Fitting a nanobody to a mixed surface on a DUF167 protein

A surface that is partly greasy and partly polar poses a double problem: a binder must cover the nonpolar groups while supplying hydrogen-bond partners for any polar groups it takes away from water. The site on this DUF167 domain-containing protein is of that kind, with an alanine-rich stretch of helix beside a strand bearing leucine, glutamate and exposed backbone. The binder is a nanobody, and each trial makes one or more substitutions in the reference, the best design so far. All structures and binding outcomes here are computed predictions, and none comes from experiment.

The target sequence is: MSLDVLVKPGSKHPGLSEEDGMLVLRVRERAIEGAANEACIRALAAAYGVAPSAVALVRGARARRKHFAIRVREKTKGRS

The starting nanobody, numbered sequentially without an antibody scheme, is: EVQLVESGGGLVQAGGSLRLSCVASGITLDNGLSAWYRQPPGNERDWVATIVGSIINYADSVKGRFTVSRDNAKNTLYLQMNSLEPEDTATYYCWDYNSNIWGQGTLVTVSS

Folding the sequences together gives this model.
């Protein structure tokens, strides 16, 4: 499945929400690349019950609007 | 204090339907990310569905049979389960991403 994400870096209150039909991800990381990209991958993996390796950043590595592909397998291994 | 409480589980014949509820207190579910998971007996917890605002995604094994919805006035997340199969037998949990809180679970048993 594919998700467009608007990233808001430097947030004191990280989290996931929806605004105007778009997934909004608030991260503590201040840059919009590097560490922010890694934080997005971890958050999306947790939110959709997949391993981080199943989350790929397809577009927007240096942008606030990022596009991710998520591989969701039938009978995925549990998380938590 | 944040709590999620699931209800609506029970014993149902294959082909039947159940509606599960997850009532939240201490947080507002409104536009945040929440999910349904299930743990079959003796197995790992599996992802079922995720809802964030109007964005909803389902595991392939439940697409077309299960529907997630949310009633903001009641601060409640629902899972409508239709065309139940014995393989759907599990304890069903709701989970809220932002608070990282799990419910206690509600058992669904589907008999053939």

In the starting model, the binder's CDR1 hydrogen-bonds through N31 to the backbone of target E18, while its L33 lies against target L16, A47 and Y48. CDR2 spans the target from E18 and L23 to M1 and Y48. CDR3 covers the helix with W95 and Y97, and its N98 bonds to the backbone of target L16. Framework residues Y37 and W47 meet the target around Y48, G49 and V72. Every substitution below is in the binder.

The first trial examines G53→S in CDR2. Predicted binding to the target is diminished by it. The glycine only grazes target E18, and the serine variant has no reliable modelled placement, so contacts cannot explain the loss. The starting design remains the reference.

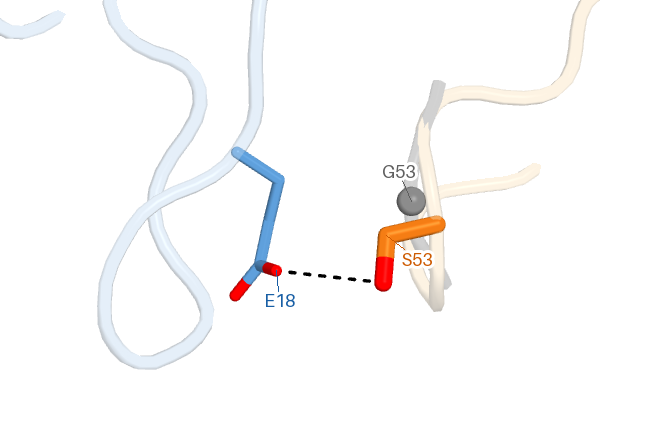
G53→S beside target E18, with the old side chain in gray, the new one in orange and target residues in blue. Only one of the repeated predictions is pictured each time, with dashes for its possible hydrogen bonds; some don't hold up in repeat predictions, and the text doesn't count them.

With L33→Y in CDR1 and T50→D in CDR2, the binder may well bind far less avidly, according to the prediction. L33 sits among target L16, A47 and Y48, and T50 touches Y48 and bonds to the backbone of A47. The variant cannot be placed with confidence. Tyrosine may be too large, or aspartate poorly suited to facing a backbone carbonyl, but the pair does not separate these possibilities.

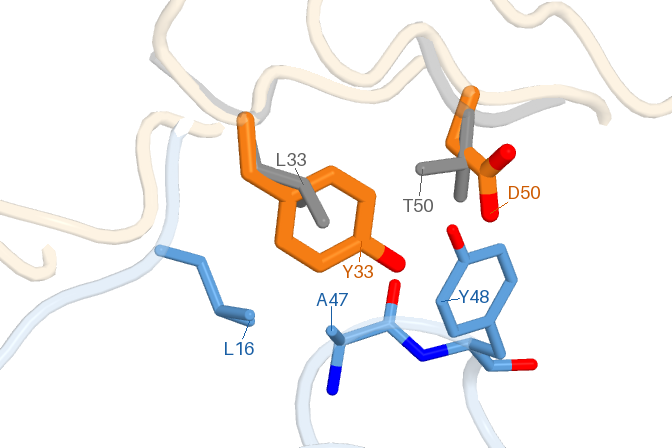
L33→Y and T50→D laid onto the earlier pose, with target L16, A47 and Y48.

It would seem that N31→H in CDR1 with G53→Y in CDR2 leaves predicted affinity much lower. N31 hydrogen-bonds to the backbone of target E18, and G53 lies at the fringe of the same residue. No dependable pose emerges. Introducing rings at both positions could crowd the approach to this strand, though neither can be blamed individually.

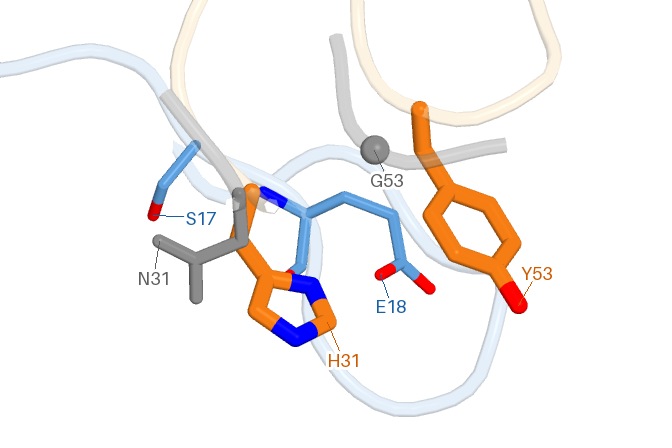
N31→H and G53→Y near target S17 and E18.

Much weaker binding is computed for S34→M in CDR1 with Y97→F in CDR3. S34 has no persistent contact with the target, whereas Y97 rests on target G15, L16, A43 and A47. The variant's position is uncertain. The lost hydroxyl may matter, or methionine may disturb the nanobody's own packing.

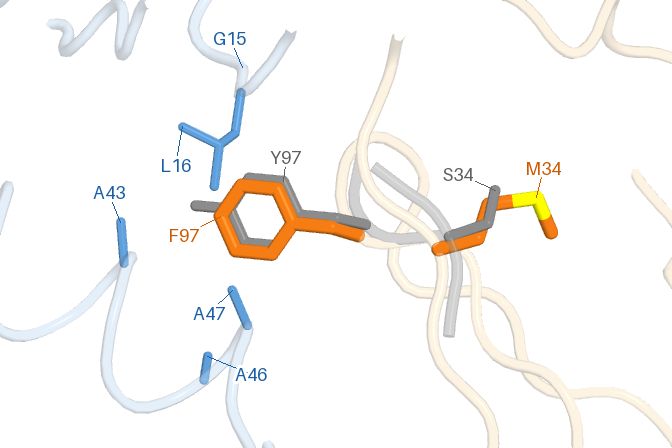
S34→M and Y97→F, with target G15, L16, A43, A46 and A47.

Here L33→I is examined, and modelled binding is diminished. The leucine's fit against target L16, A47 and Y48 gives way to an unresolved pose. Isoleucine is equally large and similarly greasy but branches closer to the backbone, which suggests that shape matters at this position.

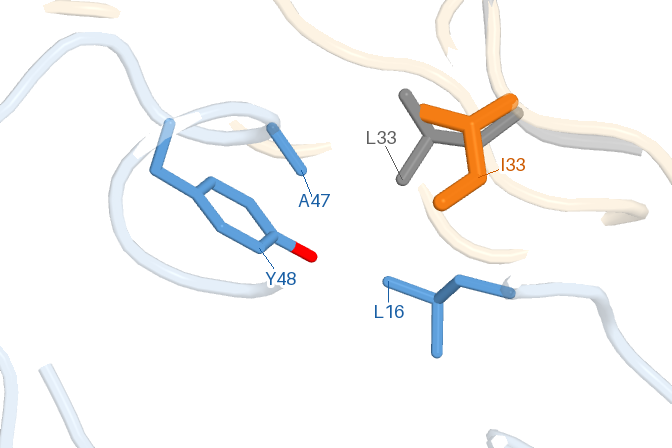
L33→I, with target L16, A47 and Y48.

With I55→D and N57→V, both in CDR2, the binder is predicted to bind far less avidly. I55 lies along target E18 and L23, and N57 against target M1 and Y48. No trustworthy arrangement is found for the variant. An acid beside a glutamate and a leucine is a plausible liability, although valine may share responsibility.

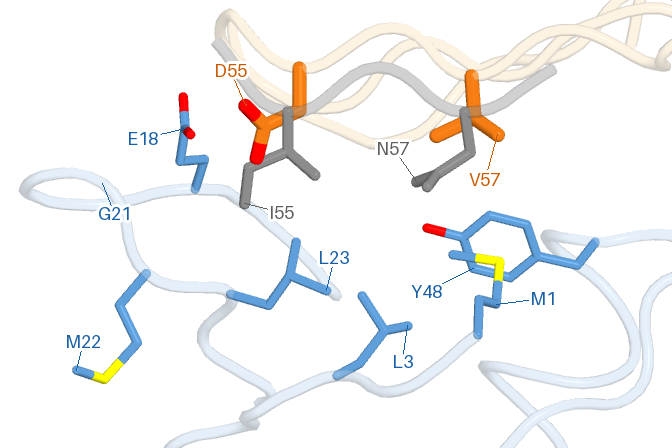
I55→D and N57→V, with target M1, E18, L23, Y48 and their neighbours.

It would seem that V52→D in CDR2 leaves computed affinity about where it was. Valine contacts target S17, E18 and L23, but the aspartate has no lasting partner, and the nanobody adopts a different pose. The result therefore does not show that the original site accepts an acid. The starting design is still the reference.

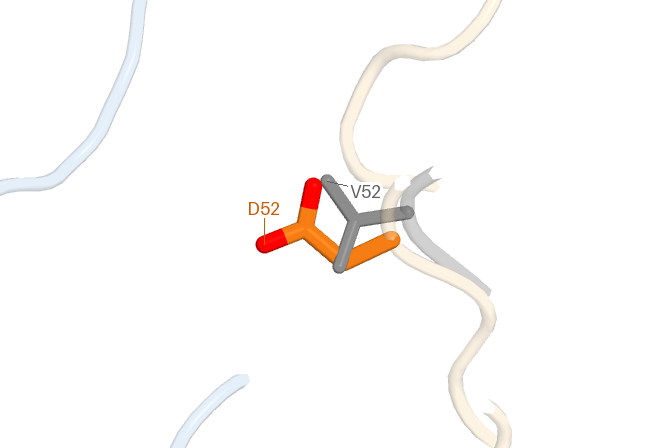
V52→D with the old binder laid onto the new pose, where no target residue is close enough to be drawn.

Tighter binding is computed for N57→H in CDR2. Histidine keeps the asparagine's contacts with target M1 and Y48 and adds a hydrogen bond to Y48. Its ring offers both a flat face and polar nitrogens, a combination that probably suits a neighbouring methionine and tyrosine. This variant becomes the reference.

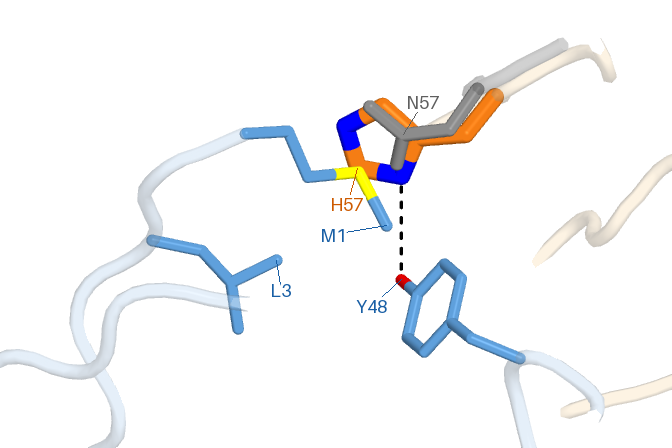
N57→H, with target M1, L3 and Y48.

The next trial combines G53→S in CDR2 with N100→K in CDR3, and predicted binding is diminished. S53 now touches and hydrogen-bonds to target E18, while position 100 makes no sustained contact as either residue. Binder S54 gains a bond to E18 and Y97 picks up target A47, but N31 loses a bond to the E18 backbone. New contacts evidently need not bring a net gain, and neither substitution is kept.

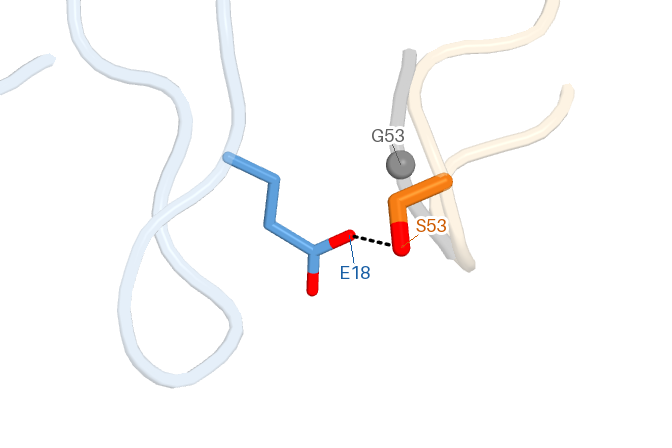
G53→S from this pair, beside target E18.

With Y97→A in CDR3, the modelled binder may well bind less avidly. Alanine no longer reaches target G15, L16 and A43. Binder N31 and N98 also lose their bonds to the backbone of target E18 and L16, although binder W47 gains contact with target M1. The tyrosine may help seat the neighbouring loops as well as cover a nonpolar patch.

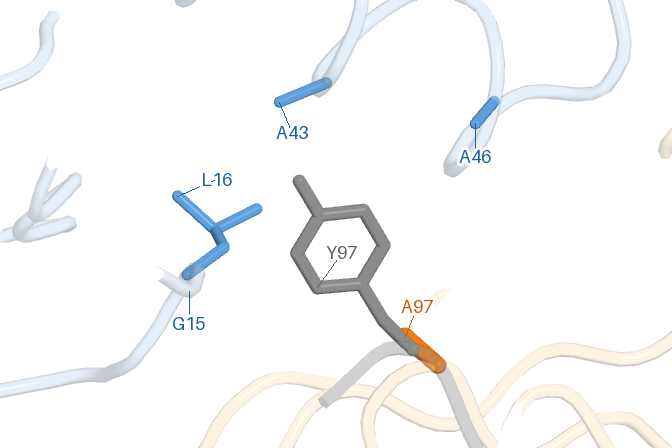
Y97→A, with target G15, L16, A43 and A46.

It would seem that V52→A together with G53→S, both in CDR2, leaves predicted affinity higher. Where valine pressed against target S17, E18 and L23, alanine only brushes the latter two. S53 lies against E18 and bonds to it through the serine's backbone, and binder S54 adds a side-chain bond to E18. Binder L33 gains contact with target L23 and a backbone-to-backbone bond with L16. A smaller residue at 52 may let the loops settle closer, which would explain why S53 fares better here than beside valine. Alanine is not tested alone, however, so the credit belongs to the pair. Both join H57 in the new reference.

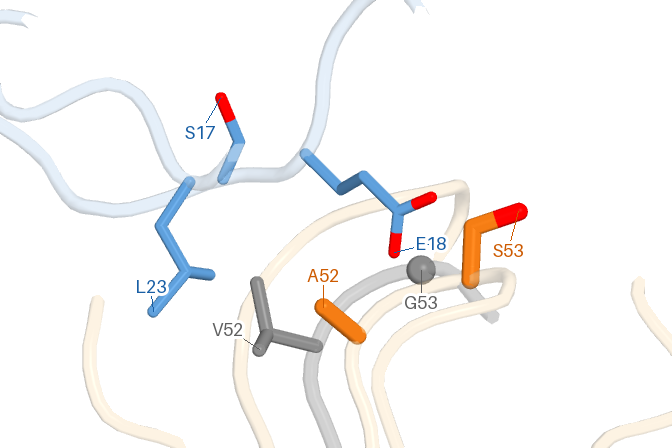
V52→A and G53→S, with target S17, E18 and L23.

Weaker binding is computed for S54→K in CDR2 with Y97→L in CDR3. Lysine keeps the backbone bond to target E18 but loses the serine's side-chain bond, and forms no salt bridge in its place. Leucine retains target L16 and A43, exchanging G15 for A47. Binder L33 gains target S17 but loses A47 and its backbone bond to L16. Either substitution could account for the decline.

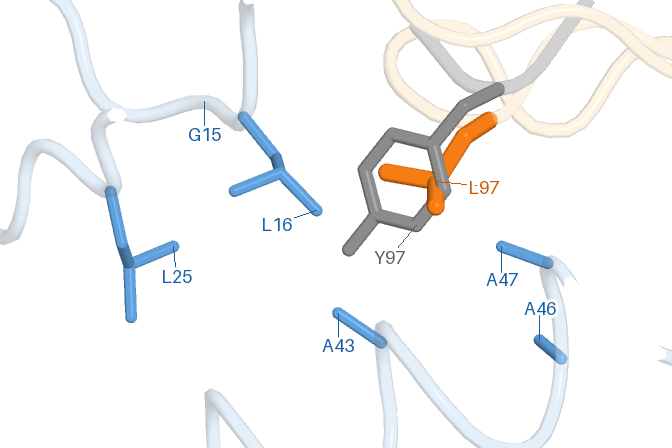
Y97→L from this pair, with target G15, L16, L25, A43, A46 and A47.

Here S53→D in CDR2 is examined, and modelled binding is diminished. Aspartate preserves the serine's packing and backbone bond with target E18 but brings a negative charge close to that glutamate. Repulsion is the likely cost, and a new salt bridge between binder framework D46 and target K75 does not make up for it.

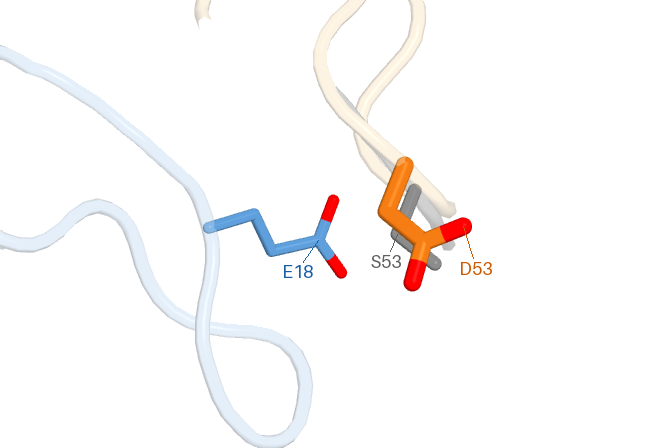
S53→D beside target E18.

With Y97→A, now in the reference carrying A52, S53 and H57, the binder is again expected to bind less avidly. Contact with target G15, L16 and A43 disappears, while binder D46 pairs with target K75. This time the neighbouring hydrogen bonds survive, suggesting that the tyrosine's own packing has value.

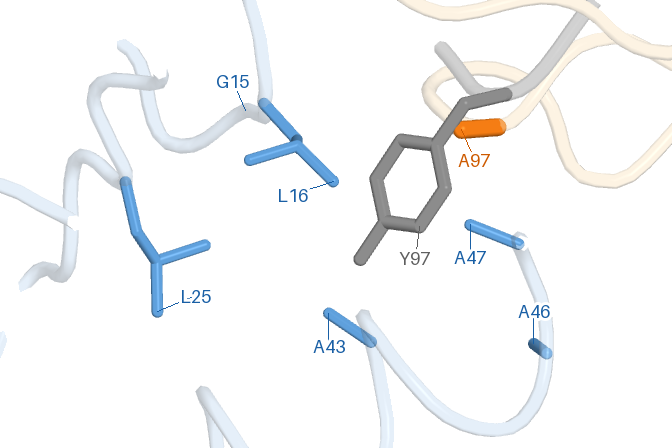
Y97→A, with target G15, L16, L25, A43, A46 and A47.

It would seem that N31→K with L33→K, both in CDR1, leaves predicted affinity much lower. In the reference, these residues bond to the backbone of target E18 and L16 respectively, and L33 nestles among target L16, L23 and A47. The variant has no well-defined pose. Burying a charge at 33 would probably be costly, though the change at 31 may also contribute.

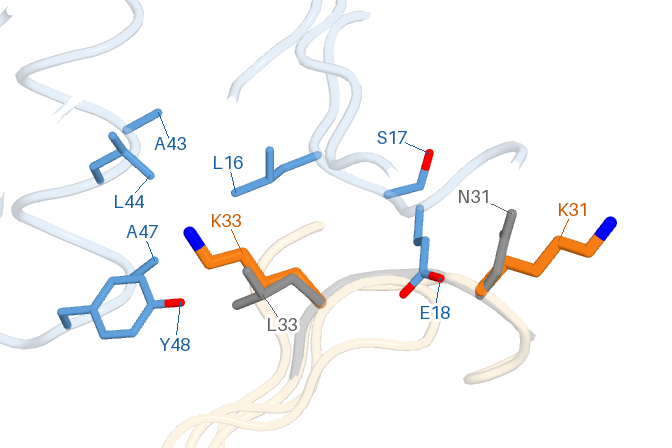
N31→K and L33→K laid onto the earlier pose, with target L16, S17, E18, A47 and their neighbours.

Much weaker binding is computed for Y97→D in CDR3. The ring that covers target G15, L16 and A43 is gone, and the nanobody cannot be positioned reliably. A short, strongly hydrated carboxylate would presumably find little reward on this nonpolar patch.

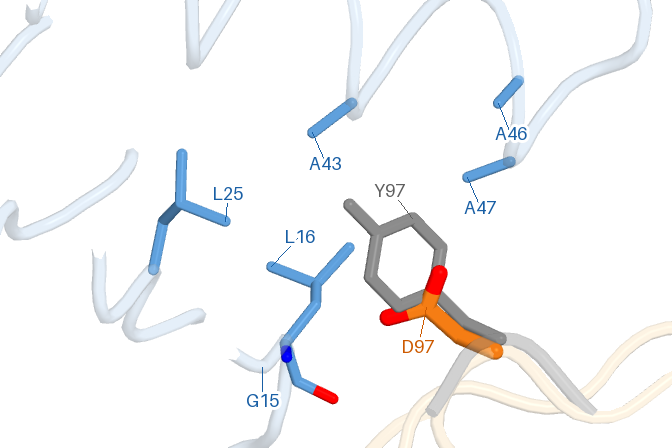
Y97→D laid onto the earlier pose, with target G15, L16, L25, A43, A46 and A47.

Here Y97→G is examined, and predicted binding is greatly diminished. Glycine keeps none of the tyrosine's contacts with target G15, L16 and A43, and binder L33 loses touch with target L23. Added loop flexibility may explain why the penalty exceeds that for alanine. The reference is unchanged.

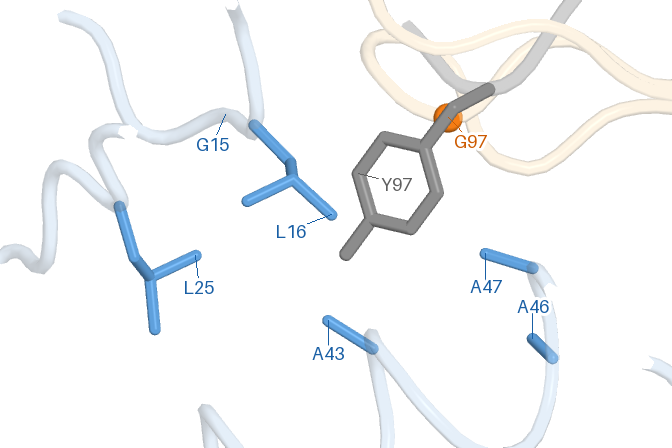
Y97→G, with target G15, L16, L25, A43, A46 and A47.

The best design overall carries V52→A, G53→S and N57→H. It is predicted to bind far better than the starting nanobody, with moderate confidence in the modelled interface.

Its sequence is: EVQLVESGGGLVQAGGSLRLSCVASGITLDNGLSAWYRQPPGNERDWVATIASSIIHYADSVKGRFTVSRDNAKNTLYLQMNSLEPEDTATYYCWDYNSNIWGQGTLVTVSS

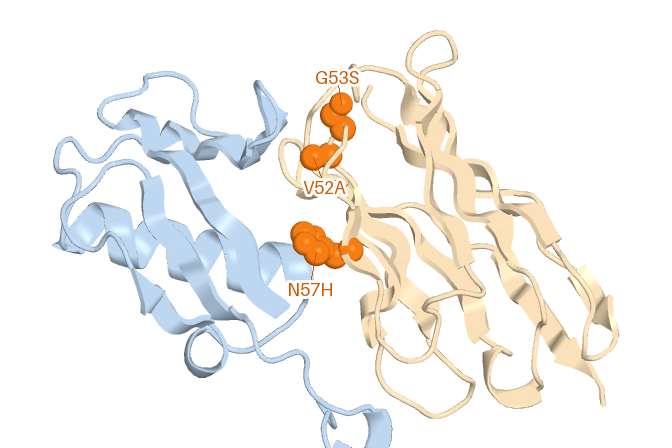
The whole final complex, with the target in pale blue, the binder in pale orange and the side chains that differ from the start as orange spheres.

The predictions favor a binder that covers the target's nonpolar patch with well-fitted side chains. Tyrosine is preferred at binder position 97, over target G15, L16 and A43, and leucine at 33, among target L16, L23 and A47. Histidine at 57 combines packing and hydrogen bonding at target Y48. Binder Y37, W47 and W95 complete the surface around the helix and its adjoining loop, though their importance is untested.

Along the target's strand, the models favor neutral hydrogen-bond partners. Binder N31, L33 and N98 engage the backbone of target E18 and L16, while the compact run of A52, S53 and S54 brings CDR2 against E18 and I55 covers target M22 and L23. Serine at 53 is favored only in company with alanine at 52.

The clearest things to avoid, on these predictions, are a small or acidic residue at binder position 97, isoleucine at 33, and an acid at 53 beside target E18. Charges at 31, 33, 50, 54 and 55, and rings at 31, 33 and 53, are also suspect, although each appears only as part of a pair.